Mutating a nanobody against a secreted protein from Dickeya

The target is a secreted protein from Dickeya, or possibly one domain of it: MQRISNGISSIIMLFCLLPWQVTLANTVHFPDDVKLPDDVQRFLNNAEECQYLSGEWDSSLPKSRQREIEREVNKYCKPAKKQQNELRHKYKGNRQIEDKLSEFDF

The binder starts as this nanobody, numbered sequentially along its chain: EVQLVESGGGLVQPGRSLTLSCAASGFTVSTSVMGWYRQAPGKQRELVAAIRGGSTGYADSVKGRFTISRDNAKNSIYLQMNSLRPEDTALYYCARLGRYNLENVRVWGQGTQVTVSS

Folding the sequences together gives this model.
Amino acid sequence: MQRISNGISSIIMLFCLLPWQVTLANTVHFPDDVKLPDDVQRFLNNAEECQYLSGEWDSSLPKSRQREIEREVNKYCKPAKKQQNELRHKYKGNRQIEDKLSEFDF
Amino acid sequence: EVQLVESGGGLVQPGRSLTLSCAASGFTVSTSVMGWYRQAPGKQRELVAAIRGGSTGYADSVKGRFTISRDNAKNSIYLQMNSLRPEDTALYYCARLGRYNLENVRVWGQGTQVTVSS
């Protein structure tokens, strides 16, 4: 007698939402890249951004713009300085990593 | 002062070829990491090709079809696009890239439109 099959549509909607957590696989790789540990790579990203943004600050800019750049600089430079100290201890004796860390002076 | 100027975009049929050019001023291309981004309608910009010194790299979607090159005397980079497909339709940007993160773009060009359609 009775049918129970009315719940099917709810399951289909949930199933369609989960499978496609696809970050674009658009990362360009150079064949001569040396693979670095993830923590070193995070440092290099922060340190490079710190150096770039510090170079954009100029005393002739409007004061609001100067403060905005200073906030952005602190966002990258504070973690980079801390990371450099930590990574120097962690990777002591690893010349390749030590050379990368020494590319930046804070 | 620092500027990237793209040219060579246009409307082409599927399977045809197109060459994009990018002239740089205010900095030296040969000592920079340079690349081509593209943005299809309603999509985010994606890096498709990059050049660093004598090394080149490509996104999987264009590998074997696109070739990035550099002319140091003209302070320029190029993108040779062969076997074009409708999905290559996008606004193409020349860019100066970060050394350690290619997603850190230092300089953008204005973009040149490539449309691949019958």
């Amino acid at each position: 007698m009775q049918r129970i099959s009315n719940g099917i549509s709810s399951i289909i909607m949930l199933f369609c939402l989960l499978p496609w957590q696809v970050t674009l696989a658009n990362t360009v790789h150079f064949p001569d890249d040396v693979k670095l540990p993830d923590d070193v790579q995070r440092f290099l990203n922060n340190a490079e951004e710190c150096q770039y943004l510090s170079g954009e600050w100029d005393s002739s800019l409007p004061k609001s713009r100067q403060r905005e750049i200073e906030r952005e600089v602190n966002k990258y430079c504070k973690p980079a300085k801390k990371q450099q100290n930590e990574l120097r201890h962690k990777y002591k004796g690893n010349r390749q990593i030590e050379d990368k860390l020494s590319e930046f002076d804070f | 002062e620092v500027q990237l100027v793209e040219s060579g975009g246009g409307l082409v049929q599927p399977g045809r070829s197109l060459t994009l050019s990018c002239a740089a001023s205010g900095f030296t291309v040969s000592t920079s990491v340079m690349g081509w981004y593209r943005q299809a309608p309603g999509k985010q910009r994606e890096l498709v090709a990059a050049i660093r010194g004598g090394s080149t790299g490509y996104a999987d979607s264009v590998k074997g079809r696109f070739t990035i090159s550099r002319d140091n005397a003209k302070n320029s980079i190029y993108l040779q696009m062969n076997s074009l497909r409708p999905e290559d339709t996008a606004l193409y940007y020349c860019a100066r890239l970060g050394r350690y993160n290619l997603e850190n773009v230092r300089v953008w060009g204005q973009g040149t439109q490539v449309t691949v359609s019958s």

All structures and outcomes here are computed predictions, not measurements.

What does G98V + Y100T + L102R do to the starting design, the first parent? In the binder's CDR3, G98 grazes target E48 and L102 rests on target V28 and F30. Y100 packs against target L44, E48 and F104 and hydrogen-bonds to target Q41, E48 and E103. The calculation strongly disfavors the variant. No reliable pose emerges, perhaps because the aromatic ring and the leucine both supplied needed packing.

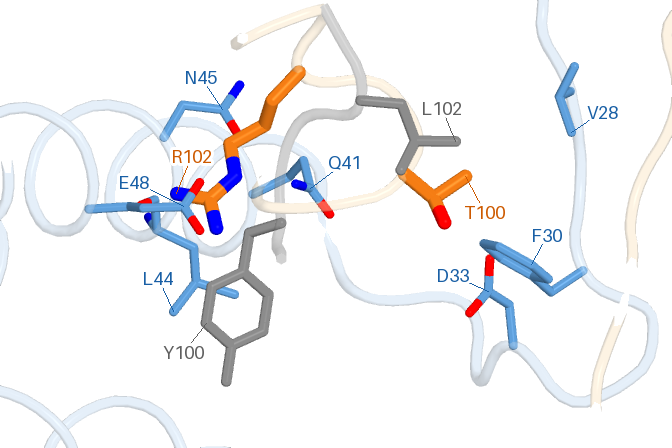
Y100T + L102R laid onto the parent's pose near target V28, F30, L44 and E48, with old side chains gray, new ones orange and target residues blue. Each close-up shows one of several predicted models, with close polar atoms joined by dashes; the discussion ignores those that don't recur across predictions.

How does A50R + L102Y + N104D fare? A50 in CDR2 touches target F30, L102 touches target V28 and F30, and N104 in CDR3 hydrogen-bonds to target E49. This round scores below the parent. Its pose is uncertain, so crowding of F30 by the larger side chains is only a guess.

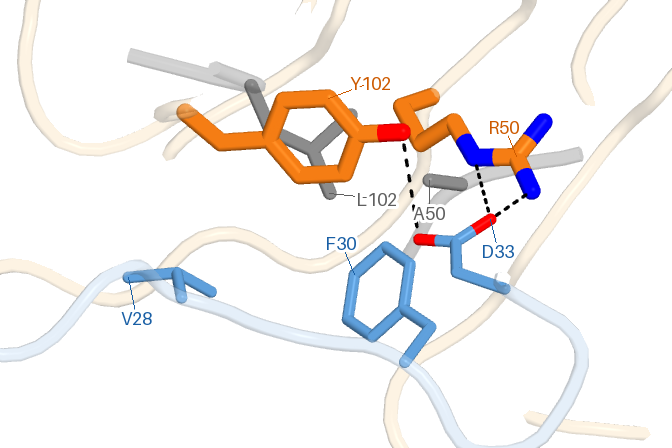
A50R + L102Y beside target V28, F30 and D33.

What happens with L102K + R106Y? L102 again gives up its place on target V28 and F30, while R106 in CDR3 forms salt bridges with target E48 and E49 and leans on target Y52. The pair is predicted to be beneficial and becomes the parent. K102 forms a salt bridge with target D33, and Y106 packs against target E48 and Y52 while hydrogen-bonding to E49. Binder N101 also gains hydrogen bonds to target N45 and E48, suggesting a better-seated loop, though this round cannot divide the credit.

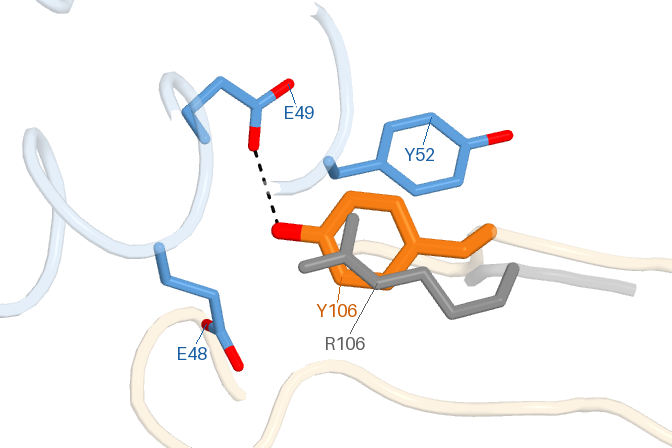
R106Y beside target E48, E49 and Y52.

Where does I51V + Y58D + Y100R lead? In CDR2, I51 brushes target F30 and Y58 brushes target T27 and V28, while Y100 sits against target L44, E48 and F104. The variant is expected to be a much weaker binder. It cannot be placed with confidence; arginine may be a poor substitute for a ring among hydrophobic neighbors.

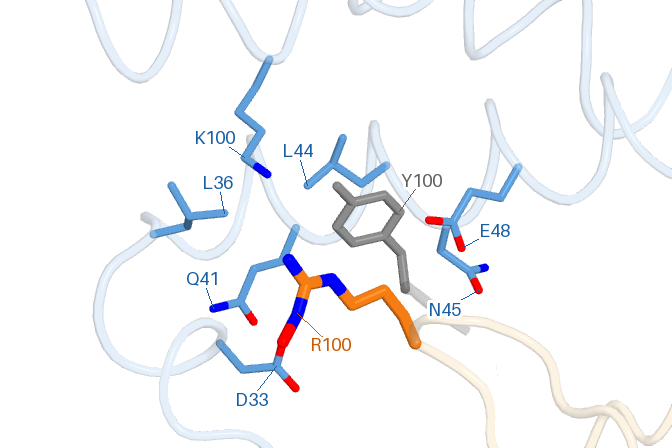
Y100R near target Q41, L44, N45 and E48.

What about K102Y alone, replacing the lysine that pairs with target D33? It is disfavored by the calculation. Tyrosine packs against target F30, but the salt bridge goes, as do binder N101's hydrogen bonds to target N45 and E48. The new packing apparently does not repay those polar losses.

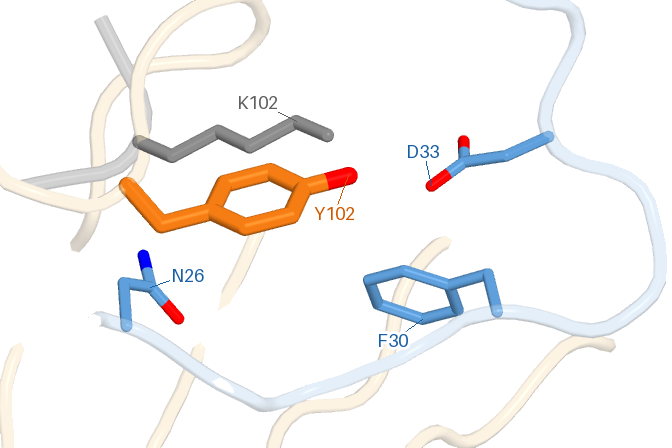
K102Y near target N26, F30 and D33.

How does the design respond to I51V + R52I + G98D? I51 and G98 lightly touch target F30 and E48, respectively, and R52 in CDR2 lies on F30 while forming salt bridges with target D32 and D33. The result scores far below the parent. With no dependable pose, one can only infer that removing a positive charge and adding a negative one suits this acidic surface badly.

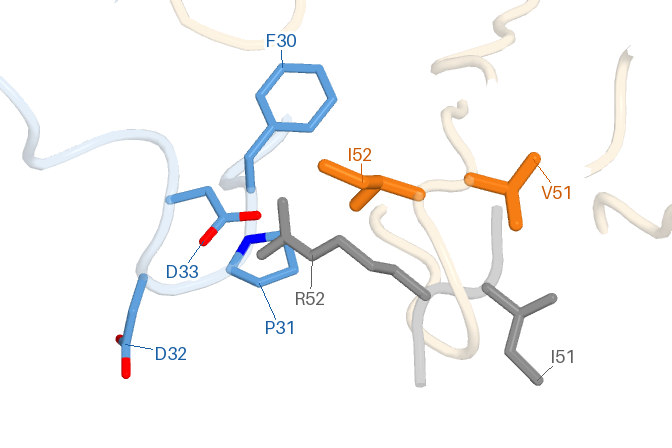
I51V + R52I near target F30, P31, D32 and D33.

What follows from G98A + R99K + Y106D? G98 skims target E48, R99 bonds to it through a backbone hydrogen bond and pairs with target E103, and Y106 contacts target E48, E49 and Y52. The combination is predicted to be highly deleterious. The pose is unresolved, but an aspartate facing the target's glutamates is a plausible cause.

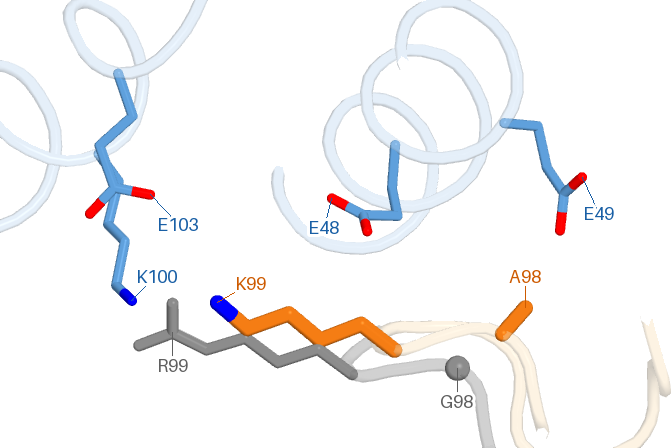
G98A + R99K near target E48, E49, K100 and E103.

How does Y106K compare, given that the tyrosine packs against target E48 and Y52 and hydrogen-bonds to E49? It is strongly disfavored. Lysine keeps touching E48 and makes a salt bridge with E49, and binder K102 reaches target F30, but the Y52 packing and binder N101's hydrogen bonds disappear. Complementary charge alone seems insufficient here.

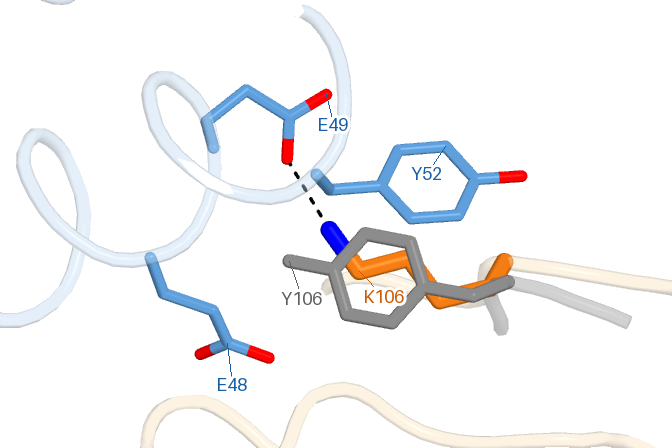
Y106K beside target E48, E49 and Y52.

What does R52K change, where arginine lies on target F30 and pairs with D32 and D33? The mutation is predicted to be neutral, and the parent stays. Lysine keeps F30 and D33 but releases D32, while binder Y100 trades a hydrogen bond with target Q41 for one with target K100. The D32 salt bridge therefore looks dispensable in this setting.

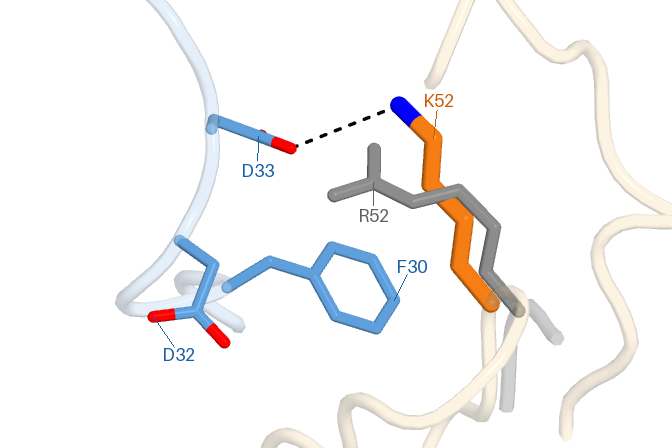
R52K beside target F30, D32 and D33.

What comes of R52Y + G57M + Y100K? R52 engages target F30, D32 and D33, G57 in CDR2 grazes target V28, H29 and F30, and Y100 rests on target L44, E48 and F104. A far weaker binder is expected. No trustworthy pose is found, and losing both the salt bridges and the ring at binder position 100 may be responsible.

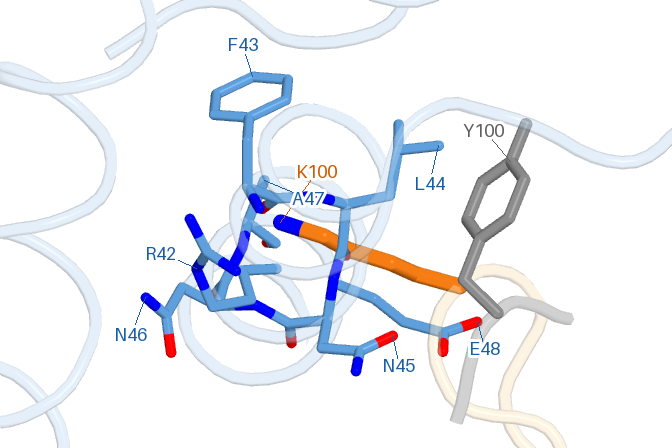
Y100K laid onto the parent's pose near target L44, N45 and E48.

And G98R + Y100H, which replaces the glycine beside target E48 and the tyrosine against target L44, E48 and F104? This round falls far below the parent in the calculation. There is no reliable pose to explain it. Histidine may not reproduce tyrosine's packing and reach, or arginine may not fit where glycine was.

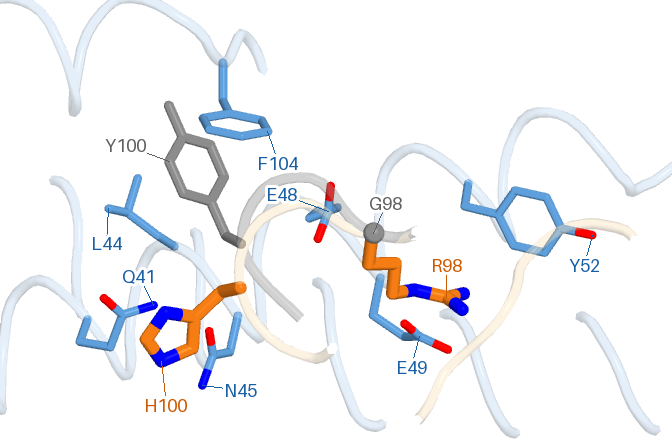
G98R + Y100H laid onto the parent's pose near target L44, E48, Y52 and F104.

What does R99K do by itself, where arginine has a backbone hydrogen bond with target E48 and a salt bridge with target E103? The calculation favors it, and it is carried forward. Lysine makes the same contacts, so they do not explain the gain. Its earlier failure alongside G98A + Y106D probably came from those companions.

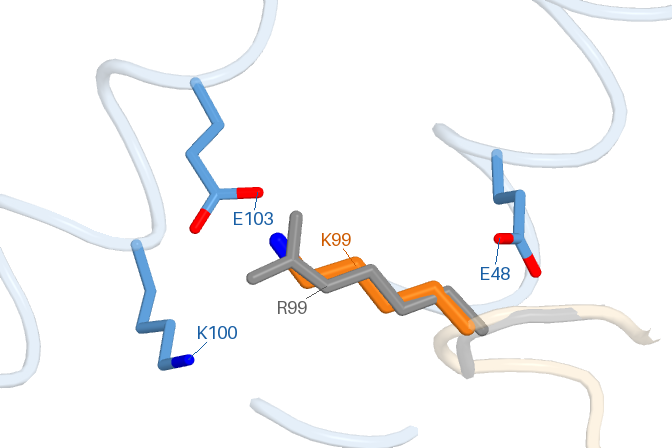
R99K near target E48, K100 and E103.

How does Y106I fare in place of the ring that contacts target E48, E49 and Y52? It is predicted to be very deleterious. Isoleucine retains only Y52, the pose shifts, and binder N101 loses its hydrogen bonds. New packing of binder A59 on target N26, and of K102 on target V28 and F30, apparently cannot compensate. Tyrosine's combination of a broad face and a polar tip likely matters.

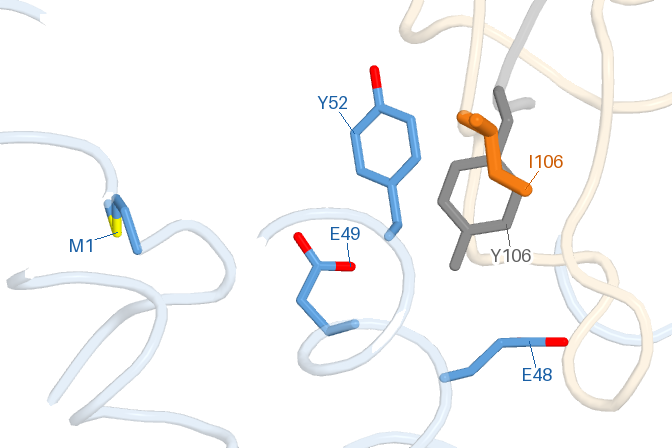
Y106I beside target E48, E49 and Y52.

What if K102L restores the original leucine in place of target D33's partner? The variant scores far below the parent. Leucine regains target V28 and F30, and binder Y100 adds packing on target E103, but the D33 salt bridge is lost. Binder N101 also loses its hold on target N45 and a hydrogen bond to E48. As with K102Y, lysine appears to support a polar network beyond its own contact.

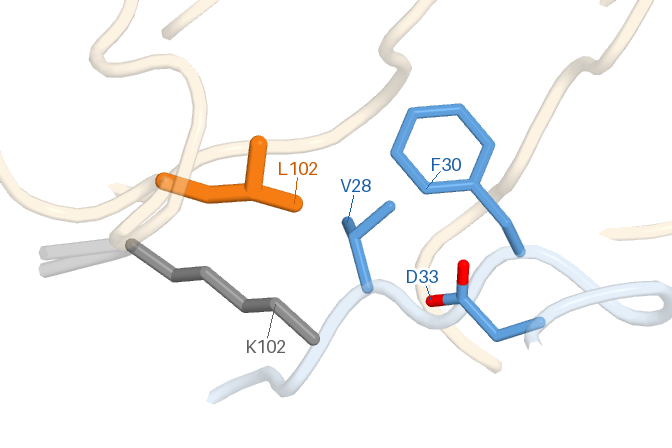
K102L near target V28, F30 and D33.

What is the effect of G57A + K102P + Y106R? G57 skims target V28, H29 and F30, K102 pairs with target D33, and Y106 meets target E48, E49 and Y52. The variant scores about level with the parent and is not kept. In a shifted pose, A57 packs against target F30 and P102 against target V28, while R106 touches Y52 and forms salt bridges with both glutamates. Binder N101 also gains contact with target E49. These additions may offset the lost D33 pairing.

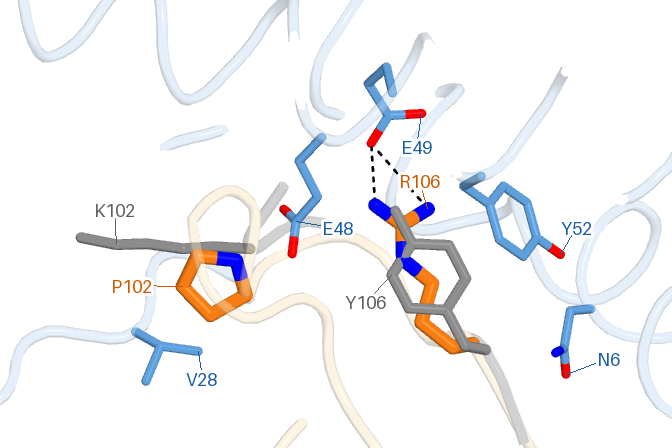
K102P + Y106R near target V28, E48, E49 and Y52, with the parent laid onto the new pose.

Where does R52K + G57I + E103D leave the design? R52 contacts target F30, D32 and D33, G57 only brushes target V28 through F30, and the binder's own E103, in CDR3, has no steady partner. The variant is expected to be a stronger binder and becomes the parent. The pose shifts, with K52 keeping all of arginine's partners, I57 covering target V28 and F30, and D103 touching target T27 and hydrogen-bonding to the V28 backbone. Binder L97 replaces L47 against V28, and K102 now packs against V28 and F30. Fuller coverage of this hydrophobic patch is a likely reason, though no single mutation can be credited.

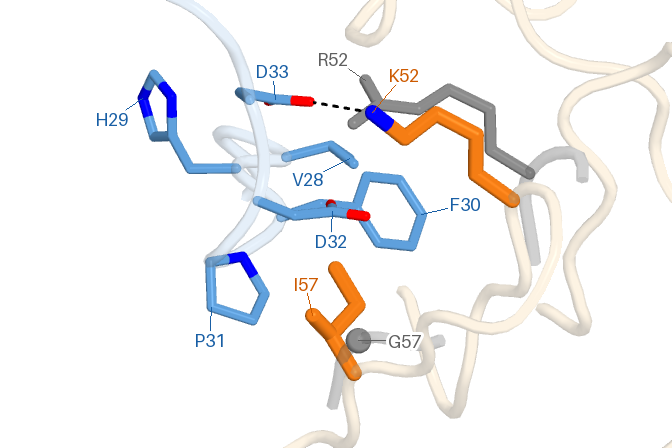
R52K + G57I near target V28, F30, D32 and D33.

What does K99N do, given lysine's backbone hydrogen bond with target E48 and salt bridge with target E103? The prediction is neutral, and K99 stays. Asparagine keeps the backbone bond and loses the salt bridge, while binder Y100 gains a hydrogen bond to target K100, which may balance the loss.

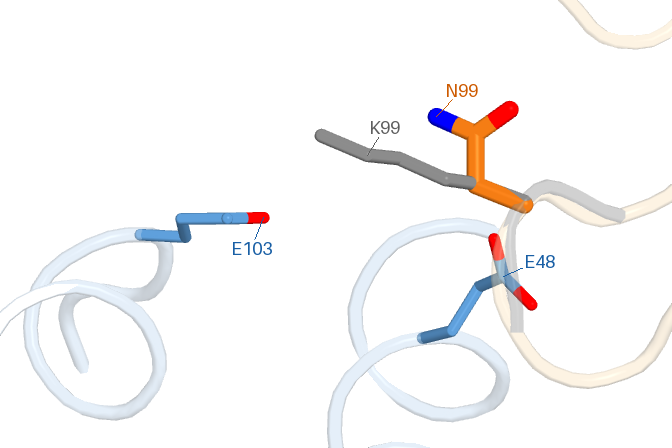
K99N near target E48 and E103.

The best design carries R52K + G57I + R99K + L102K + E103D + R106Y, has a confidently modelled interface and scores far above the start: EVQLVESGGGLVQPGRSLTLSCAASGFTVSTSVMGWYRQAPGKQRELVAAIKGGSTIYADSVKGRFTISRDNAKNSIYLQMNSLRPEDTALYYCARLGKYNKDNVYVWGQGTQVTVSS

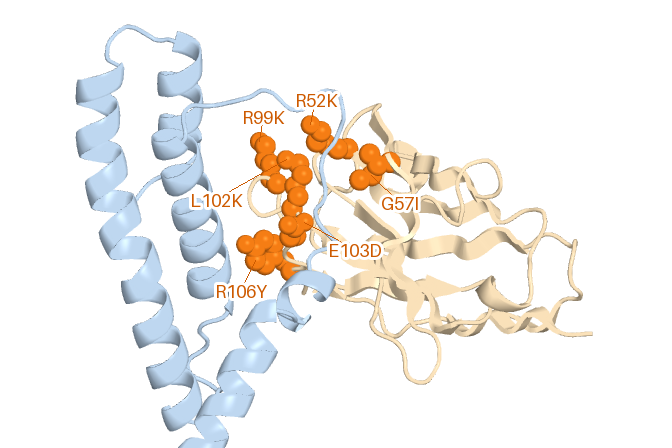
The whole final complex, with the target pale blue, the binder pale orange and side chains that differ from the start as orange spheres.

The predictions favor a binder that covers the target's loop at V28 and F30 with nonpolar surface and meets neighboring D32 and D33 with positive charge. Binder V33, A50, I57 and L97 supply packing, while S55 and D103 add hydrogen bonds. Binder position 52 accepts arginine or lysine, and position 102 prefers lysine to leucine or tyrosine, although proline is tolerated in one combination.

Against the target's helices, the predictions favor binder Y100 on target L44, E48 and F104, binder N101 bonding to target N45 and E48, and binder Y106 spanning target E48, E49 and Y52. Lysine or asparagine serves at binder position 99. At 106, lysine and isoleucine are best avoided, while arginine is tolerated alongside other changes. Every variant that alters binder G98 or Y100 is strongly disfavored, so keeping both is prudent, although neither is ever mutated alone.